Our target was the head-to-tail stopper from Mclasvirinae, or possibly a single domain of it.

Target sequence: MSYTIEPYQGRGIEFGQTVFAYRNLHRDQWSIVARDGENKGKVVAHATGAVIIDAKFVVREGGRQKVIRTRRKSVHAGVVGTLVDINDPRITHVLPGTQARYNPYQAGTFTLGYTGAPVHTAALVDLAPDGKAYI

We began with this 69-residue minibinder: QELNYDKAEVIFLALKKEFIKKYGKELYKSEKGIGQFQDELRDELQAKLGASVEDVAFFWEWAYSEYFP

Backbone model:
């Protein structure tokens, strides 16, 4: 399994770094923002997929309400956690398969695909090339 | 708590006017200009509104879509 992580504007990225990742509406990719280091607060990469451990799901209720009110898409949800290498055998062997869904018109949180139960954290999130999150 | 988009938009539009003077009306076509604009916007949103990393990113994607189609 191979995810392509493209550095943005020459910025460095390291596995083990704390990041914020979100689905970019203008690209068919995930955008990765550094939460620590010299590029803190900046987009450092765009990726076909990314694996995040010790993950916390983020939903901004104000952004959700703006989407509902205006009927126009805007990014207001994503994942914070530690970026790890999908090619690490310890990660590849434990990749999850349960979708964590987010639909702003149905709920204000991510939810488990089959049960609809709210999900706020996960030990590992696979941000996959299809634009979906799996836990 | 969450970023106030109305206040952030005021900051964004003021900064956009300054950057259009520097890089022209096609600011969105200048890779260096748009990158510097993003960085200065982040700094102002943090300083003036206390914006988190996530809120800056969310606001940027919204504002870019609204004003740089």
């Amino acid at each position: 399994m191979s995810y392509t992580i493209e550095p943005y504007q020459g910025r460095g990225i390291e596995f083990g770094q704390t990041v914020f990742a979100y689905r970019n509406l203008h690209r068919d990719q995930w955008s990765i923002v550094a939460r620590d280091g010299e590029n803190k607060g900046k987009v450092v990469a765009h990726a076909t997929g990314a694996v995040i451990i010790d993950a916390k799901f983020v939903v901004r209720e104000g952004g959700r309400q703006k989407v509902i009110r205006t009927r126009r898409k805007s990014v207001h949800a994503g994942v914070v956690g530690t970026l790890v290498d999908i090619n690490d055998p310890r990660i590849t062997h434990v990749l999850p398969g349960t979708q964590a869904r987010y639909n702003p018109y149905q709920a204000g949180t991510f939810t488990l695909g089959y049960t609809g139960a709210p999900v706020h954290t996960a030990a590992l999130v696979d941000l996959a090339p299809d634009g979906k999150a799996y836990i | 708590q969450e970023l106030n988009y109305d206040k952030a938009e005021v900051i964004f539009l003021a900064l956009k006017k300054e950057f259009i003077k520097k890089y022209g009306k096609e600011l969105y076509k200048s890779e260096k200009g748009i990158g510097q604009f993003q960085d200065e916007l982040r700094d102002e949103l943090q300083a003036k509104l206390g914006a988190s990393v996530e809120d800056v990113a969310f606001f940027w994607e919204w504002a870019y879509s609204e004003y740089f189609p």

The site on the target centred on strands bearing Phe20, Tyr22 and Val58, bordered by loops carrying the basic residues Arg11, Arg35, Lys42, Arg60 and Arg72. The binder met it mainly with helices 3 and 4.

Every structure here was predicted, and every binding outcome was computed from those models rather than measured. At each step, swaps were made in the best binder so far, the incumbent, and judged against it.

## Step 1: Positions 35 and 66

With G35D + E66K, computed binding went down. On helix 3, the new Asp35 made a hydrogen bond to the target's Tyr8. On helix 4, Lys66 gave up the glutamate's salt bridge to the target's Arg72. Reversing a charge beside arginine was a plausible cost, though neither swap was tested alone.

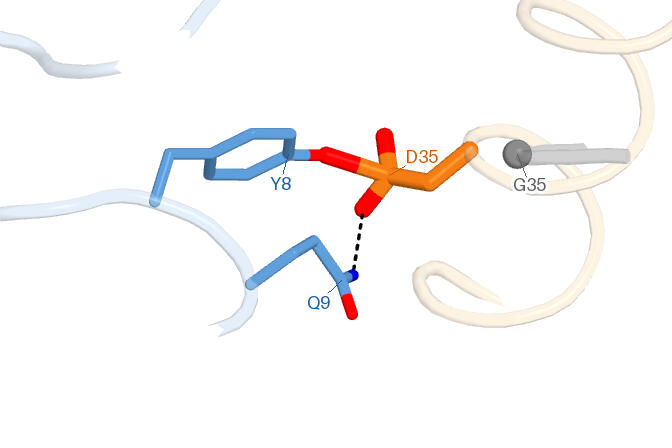
G35D beside target Tyr8 and Gln9, with the old side chain gray, the new one orange and target residues blue. Each close-up shows one of several predicted models, with close polar atoms joined by dashes; a bond that most other predictions lack is treated as absent in the text.

## Step 2: Position 61

E61T sent computed binding sharply down. From helix 4, the binder's Glu61 had hydrogen-bonded to the target's Tyr22 and Asn24. Threonine kept only the contact with target Val75, probably being too short to reach those polar partners. The salt bridge from binder Asp39 also shifted from target Arg11 to Lys42.

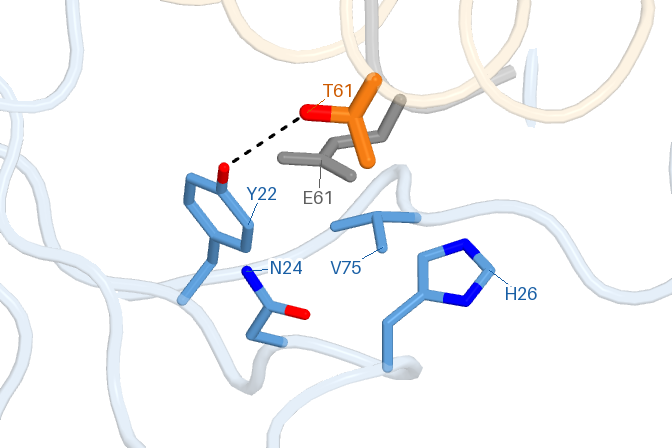
E61T among target Tyr22, Asn24, His26 and Val75.

## Step 3: Position 57

Computed binding fell a long way with A57L. The small alanine on helix 4 had nestled against the target's Phe20 and Tyr22. With leucine, the binder could not be placed reliably, which suggested too little room beside those rings.

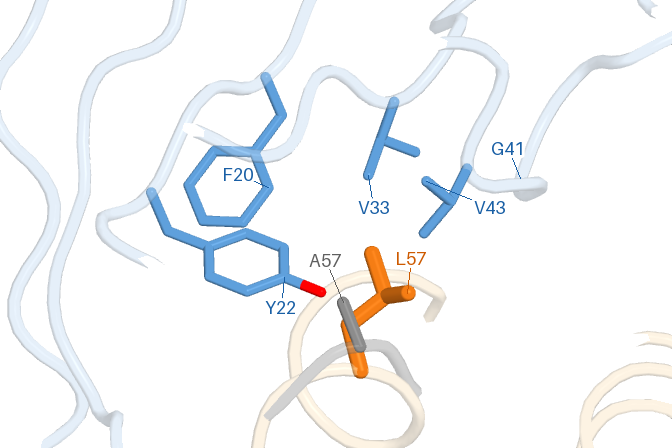
A57L near target Phe20, Tyr22 and Val33.

## Step 4: Position 39

D39A brought a large drop in computed binding. Alanine on helix 3 still touched the target's Lys42, but the aspartate's salt bridge to target Arg11 was gone. New hydrogen bonds elsewhere apparently could not replace that charge pair.

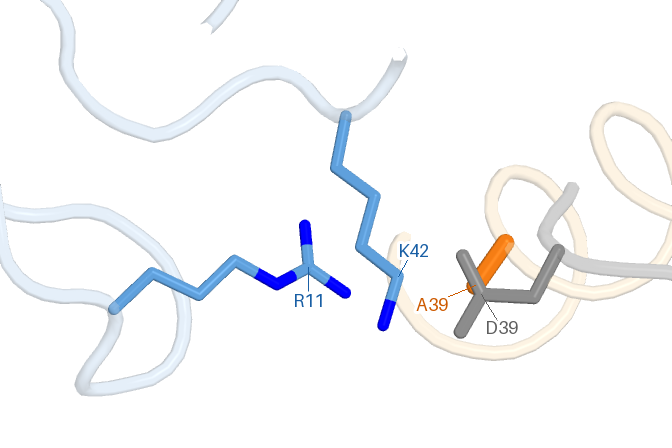
D39A with target Arg11 and Lys42.

## Step 5: Position 37

With F37L, computed binding went up, giving us a new incumbent. Neither side chain at this helix 3 position made lasting contact with the target, so the contacts did not explain the gain.

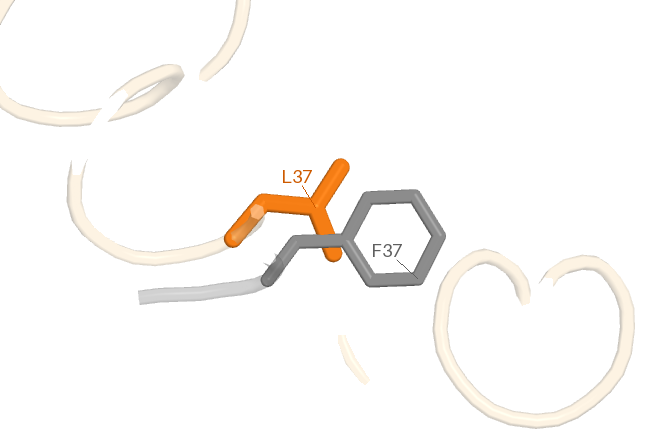
F37L, with no target residue near enough to draw.

## Step 6: Positions 42 and 54

R42M + E54L lowered computed binding. Met42 on helix 3 stayed against the target's Gly41 and Lys42 while removing a positive charge near that lysine. Leu54 on helix 4 lay against target Phe20, Val58 and Val80, but could not keep the salt bridge to Arg35. Binder Asp55 and Ala57 also lost some packing, so the cost could not be pinned on one change.

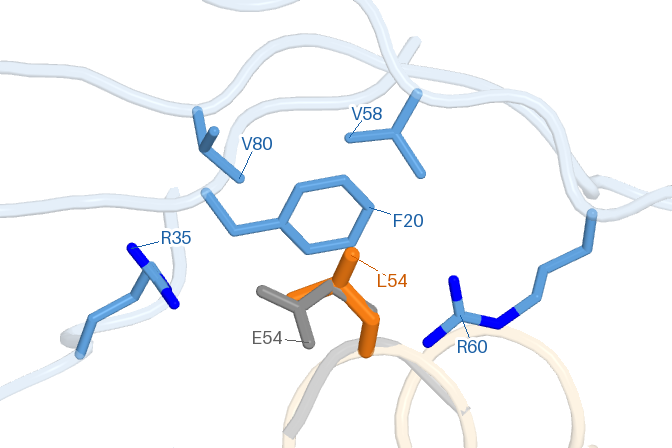
E54L amid target Phe20, Arg35, Val58 and Val80.

## Step 7: Positions 42 and 61

After R42H + E61H, computed binding went down. His42 touched the target's Gly41 but no longer Lys42. His61 hydrogen-bonded to target Tyr22 and His26, losing Asn24. Histidine may have been a partial substitute for glutamate, though the paired swap left that uncertain.

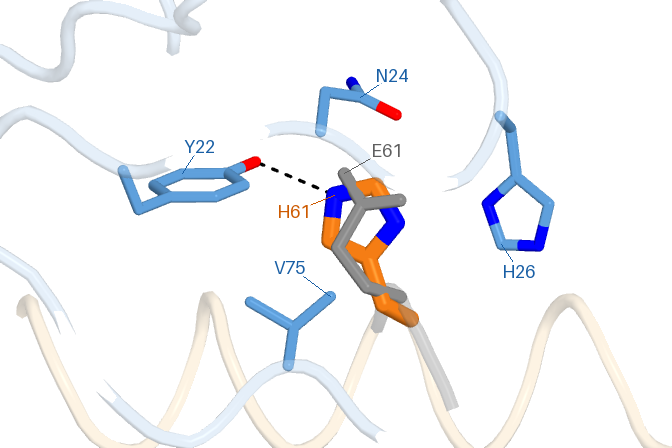
E61H facing target Tyr22, Asn24, His26 and Val75.

## Step 8: Positions 52 and 58

S52A + F58V raised computed binding, and both swaps joined F37L in the incumbent. In a binder loop, Ala52 lost the serine's hydrogen bond to target Arg60. On helix 4, valine kept the target's Phe20, Arg60, Val75 and His76 within reach, but not its Val58 or Ala77. Meanwhile, binder Glu2 and Tyr5 rearranged along the target's helix. Since both swaps shed contacts, the gain had no clear explanation.

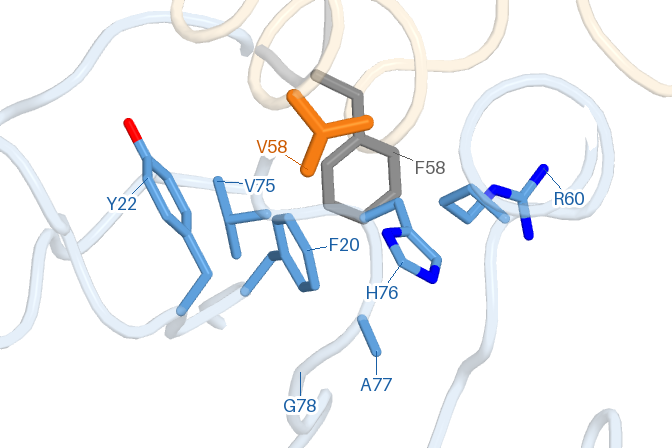
F58V against target Phe20, Arg60, Val75 and His76.

## Step 9: Positions 54 and 58

E54P + V58E drove computed binding far down, and no dependable model of the complex emerged. Proline removed the acid that had paired with target Arg35, while Glu58 put a charge where valine had met target Phe20 and Val75. Burying a charge is costly and proline can disturb a helix, so either could have contributed.

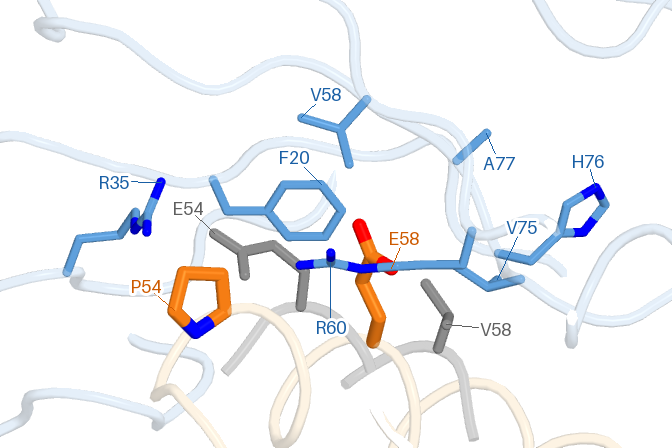
E54P + V58E near target Phe20, Arg35, Arg60 and Val75.

## Step 10: Positions 42 and 62

Computed binding dropped steeply with R42I + W62Q. Ile42 preserved the contacts with target Gly41 and Lys42. On helix 4, Trp62 had rested against the target's Lys66 and Ser74; glutamine left Lys66 and hydrogen-bonded to Ser74 and the Gly63 backbone. Perhaps those bonds were a poor trade for a broad aromatic surface, although that swap was not isolated.

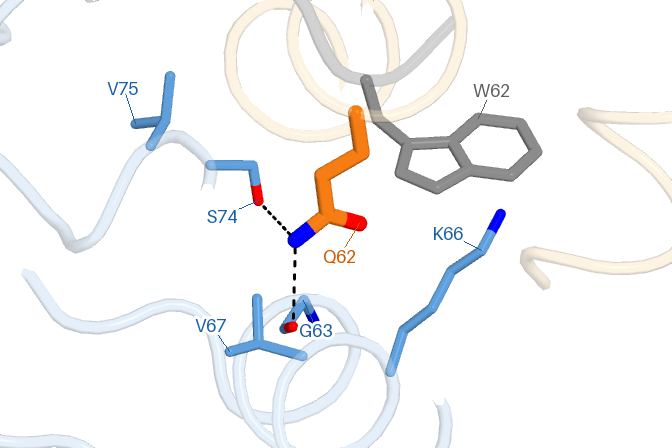
W62Q beside target Gly63, Lys66 and Ser74.

## Step 11: Positions 57 and 61

A57V + E61Q took computed binding down heavily. Val57 reached the target's Tyr22 and Val33 as well as Phe20, while Gln61 lost the hydrogen bonds to target Tyr22 and Asn24. Crowding at 57 would fit step 3. And since glutamine matches glutamate in length, charge may have mattered at 61 too.

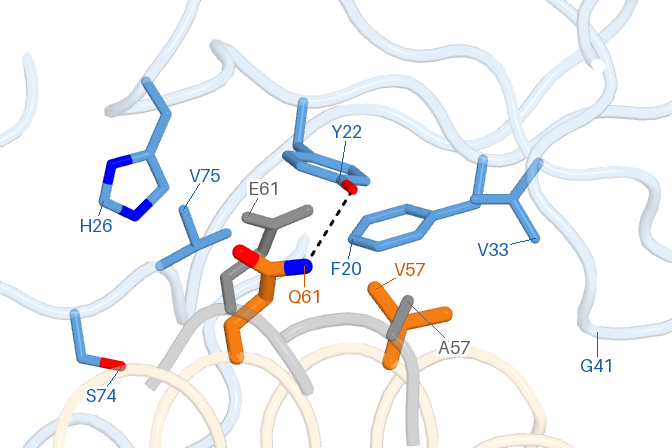
A57V + E61Q with target Phe20, Tyr22, Val33 and Val75.

## Step 12: Position 7

With K7E, computed binding declined. This helix 1 position had no persistent target contact before or after. Binder Glu31 did lose its hydrogen bond to target Tyr8 and its salt bridge to Arg27, so the effect may have been indirect.

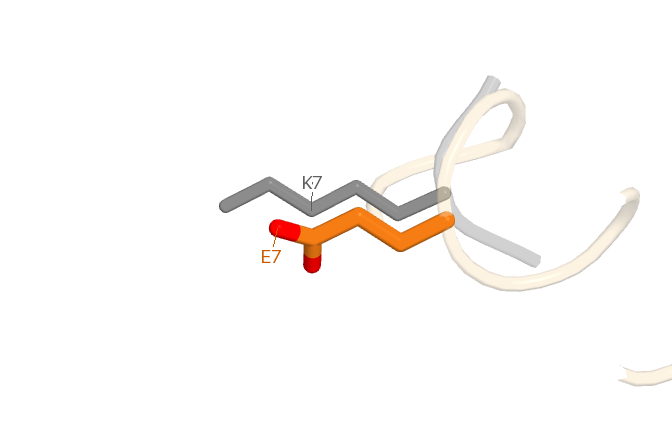
K7E, with no target residue in drawing range.

## Step 13: Positions 42 and 58

R42N + V58F moved computed binding down. Asn42 exchanged the arginine's packing against target Gly41 and Lys42 for a hydrogen bond to the Gly41 backbone. The restored Phe58 regained the target's Val58 and Ala77, and binder Glu2 returned to its earlier contacts. Those additions did not amount to a net gain.

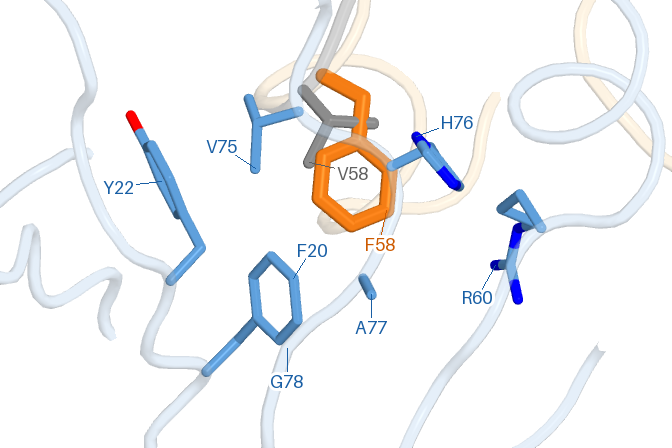
V58F among target Phe20, Arg60, Val75 and Ala77.

## Step 14: Positions 2 and 55

Computed binding plunged with E2L + D55F, and the binder's placement became uncertain. Its loop residue Glu2 had touched the target's Glu61 and Gly62, while Asp55 on helix 4 had formed a salt bridge with target Arg60. Replacing that aspartate with a bulky ring was one possible cause.

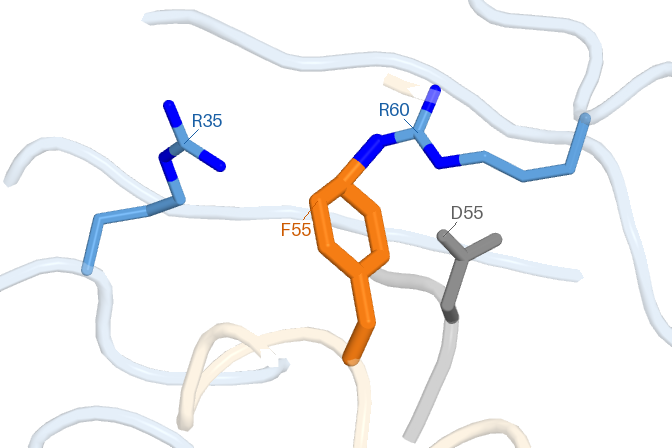
D55F near target Arg35 and Arg60.

## Step 15: Positions 42 and 58

R42A + V58F sent computed binding up, and this design became the incumbent. Phe58 made the same contacts as in step 13, while Ala42 only grazed the target's Gly41 and Lys42. The two trial designs differed only at position 42, so alanine was favored over asparagine there. Relief of repulsion from target Lys42 could not be the whole story, because asparagine was neutral too. Alanine's small size or its preference for helices may have helped.

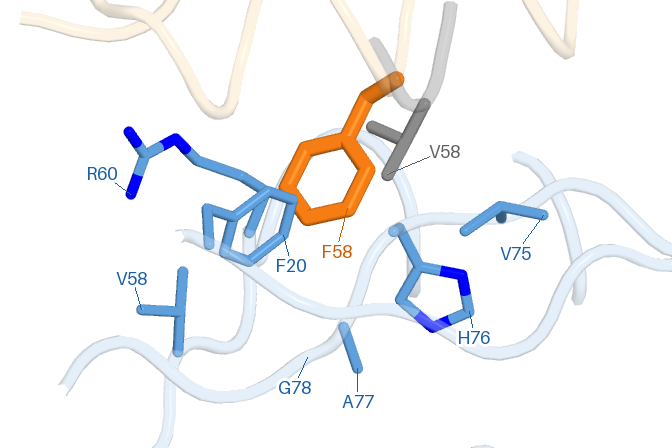
V58F against target Phe20, Val58, Val75 and Ala77.

## Step 16: Positions 38 and 54

Q38E + E54P left computed binding about level, and the incumbent stayed. Position 38 on helix 3 merely brushed target Tyr8 and Val43 either way. Pro54 kept only target Phe20, giving up salt bridges to Arg35 and Arg60. That tolerance suggested those bridges were dispensable, and that Glu58 had been the likelier trouble in step 9.

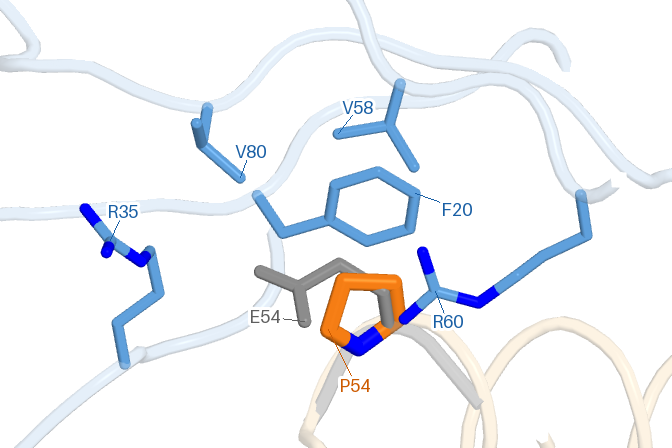
E54P beside target Phe20, Arg35 and Arg60.

## What the target wanted

The best design came from step 15 and carried F37L + R42A + S52A, with computed binding far above the start and a confidently predicted interface.

Final sequence: QELNYDKAEVIFLALKKEFIKKYGKELYKSEKGIGQLQDELADELQAKLGAAVEDVAFFWEWAYSEYFP

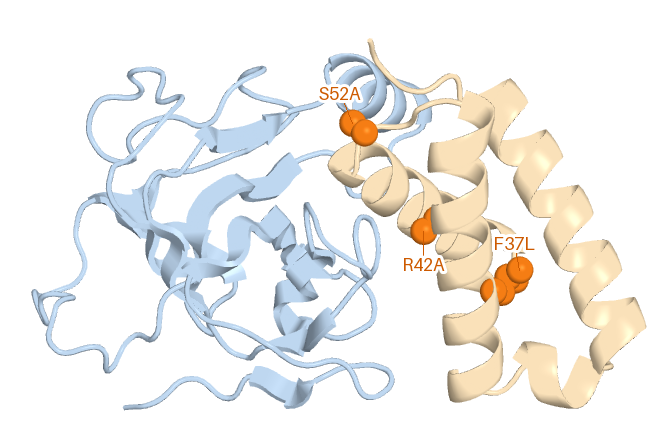
The final complex, with the target pale blue, the binder pale orange and side chains changed from the start as orange spheres.

The predictions favored a helix 4 with small Ala57 against the target's Phe20 and Tyr22, a hydrophobic residue at 58, and Glu61 reaching target Tyr22 and Asn24. On helix 3, they favored acidic Asp39 facing target Arg11, alanine at 42 and, for unclear reasons, leucine at 37. Paired swaps gave more tentative support for keeping the binder's aromatic Trp62, and its Asp55 and Glu66 opposite target Arg60 and Arg72.

They argued against bulk at binder position 57, probably against a charge at 58, and against removing the acids at 39 and 61. The design they favored most kept its central contacts and carried smaller side chains around them.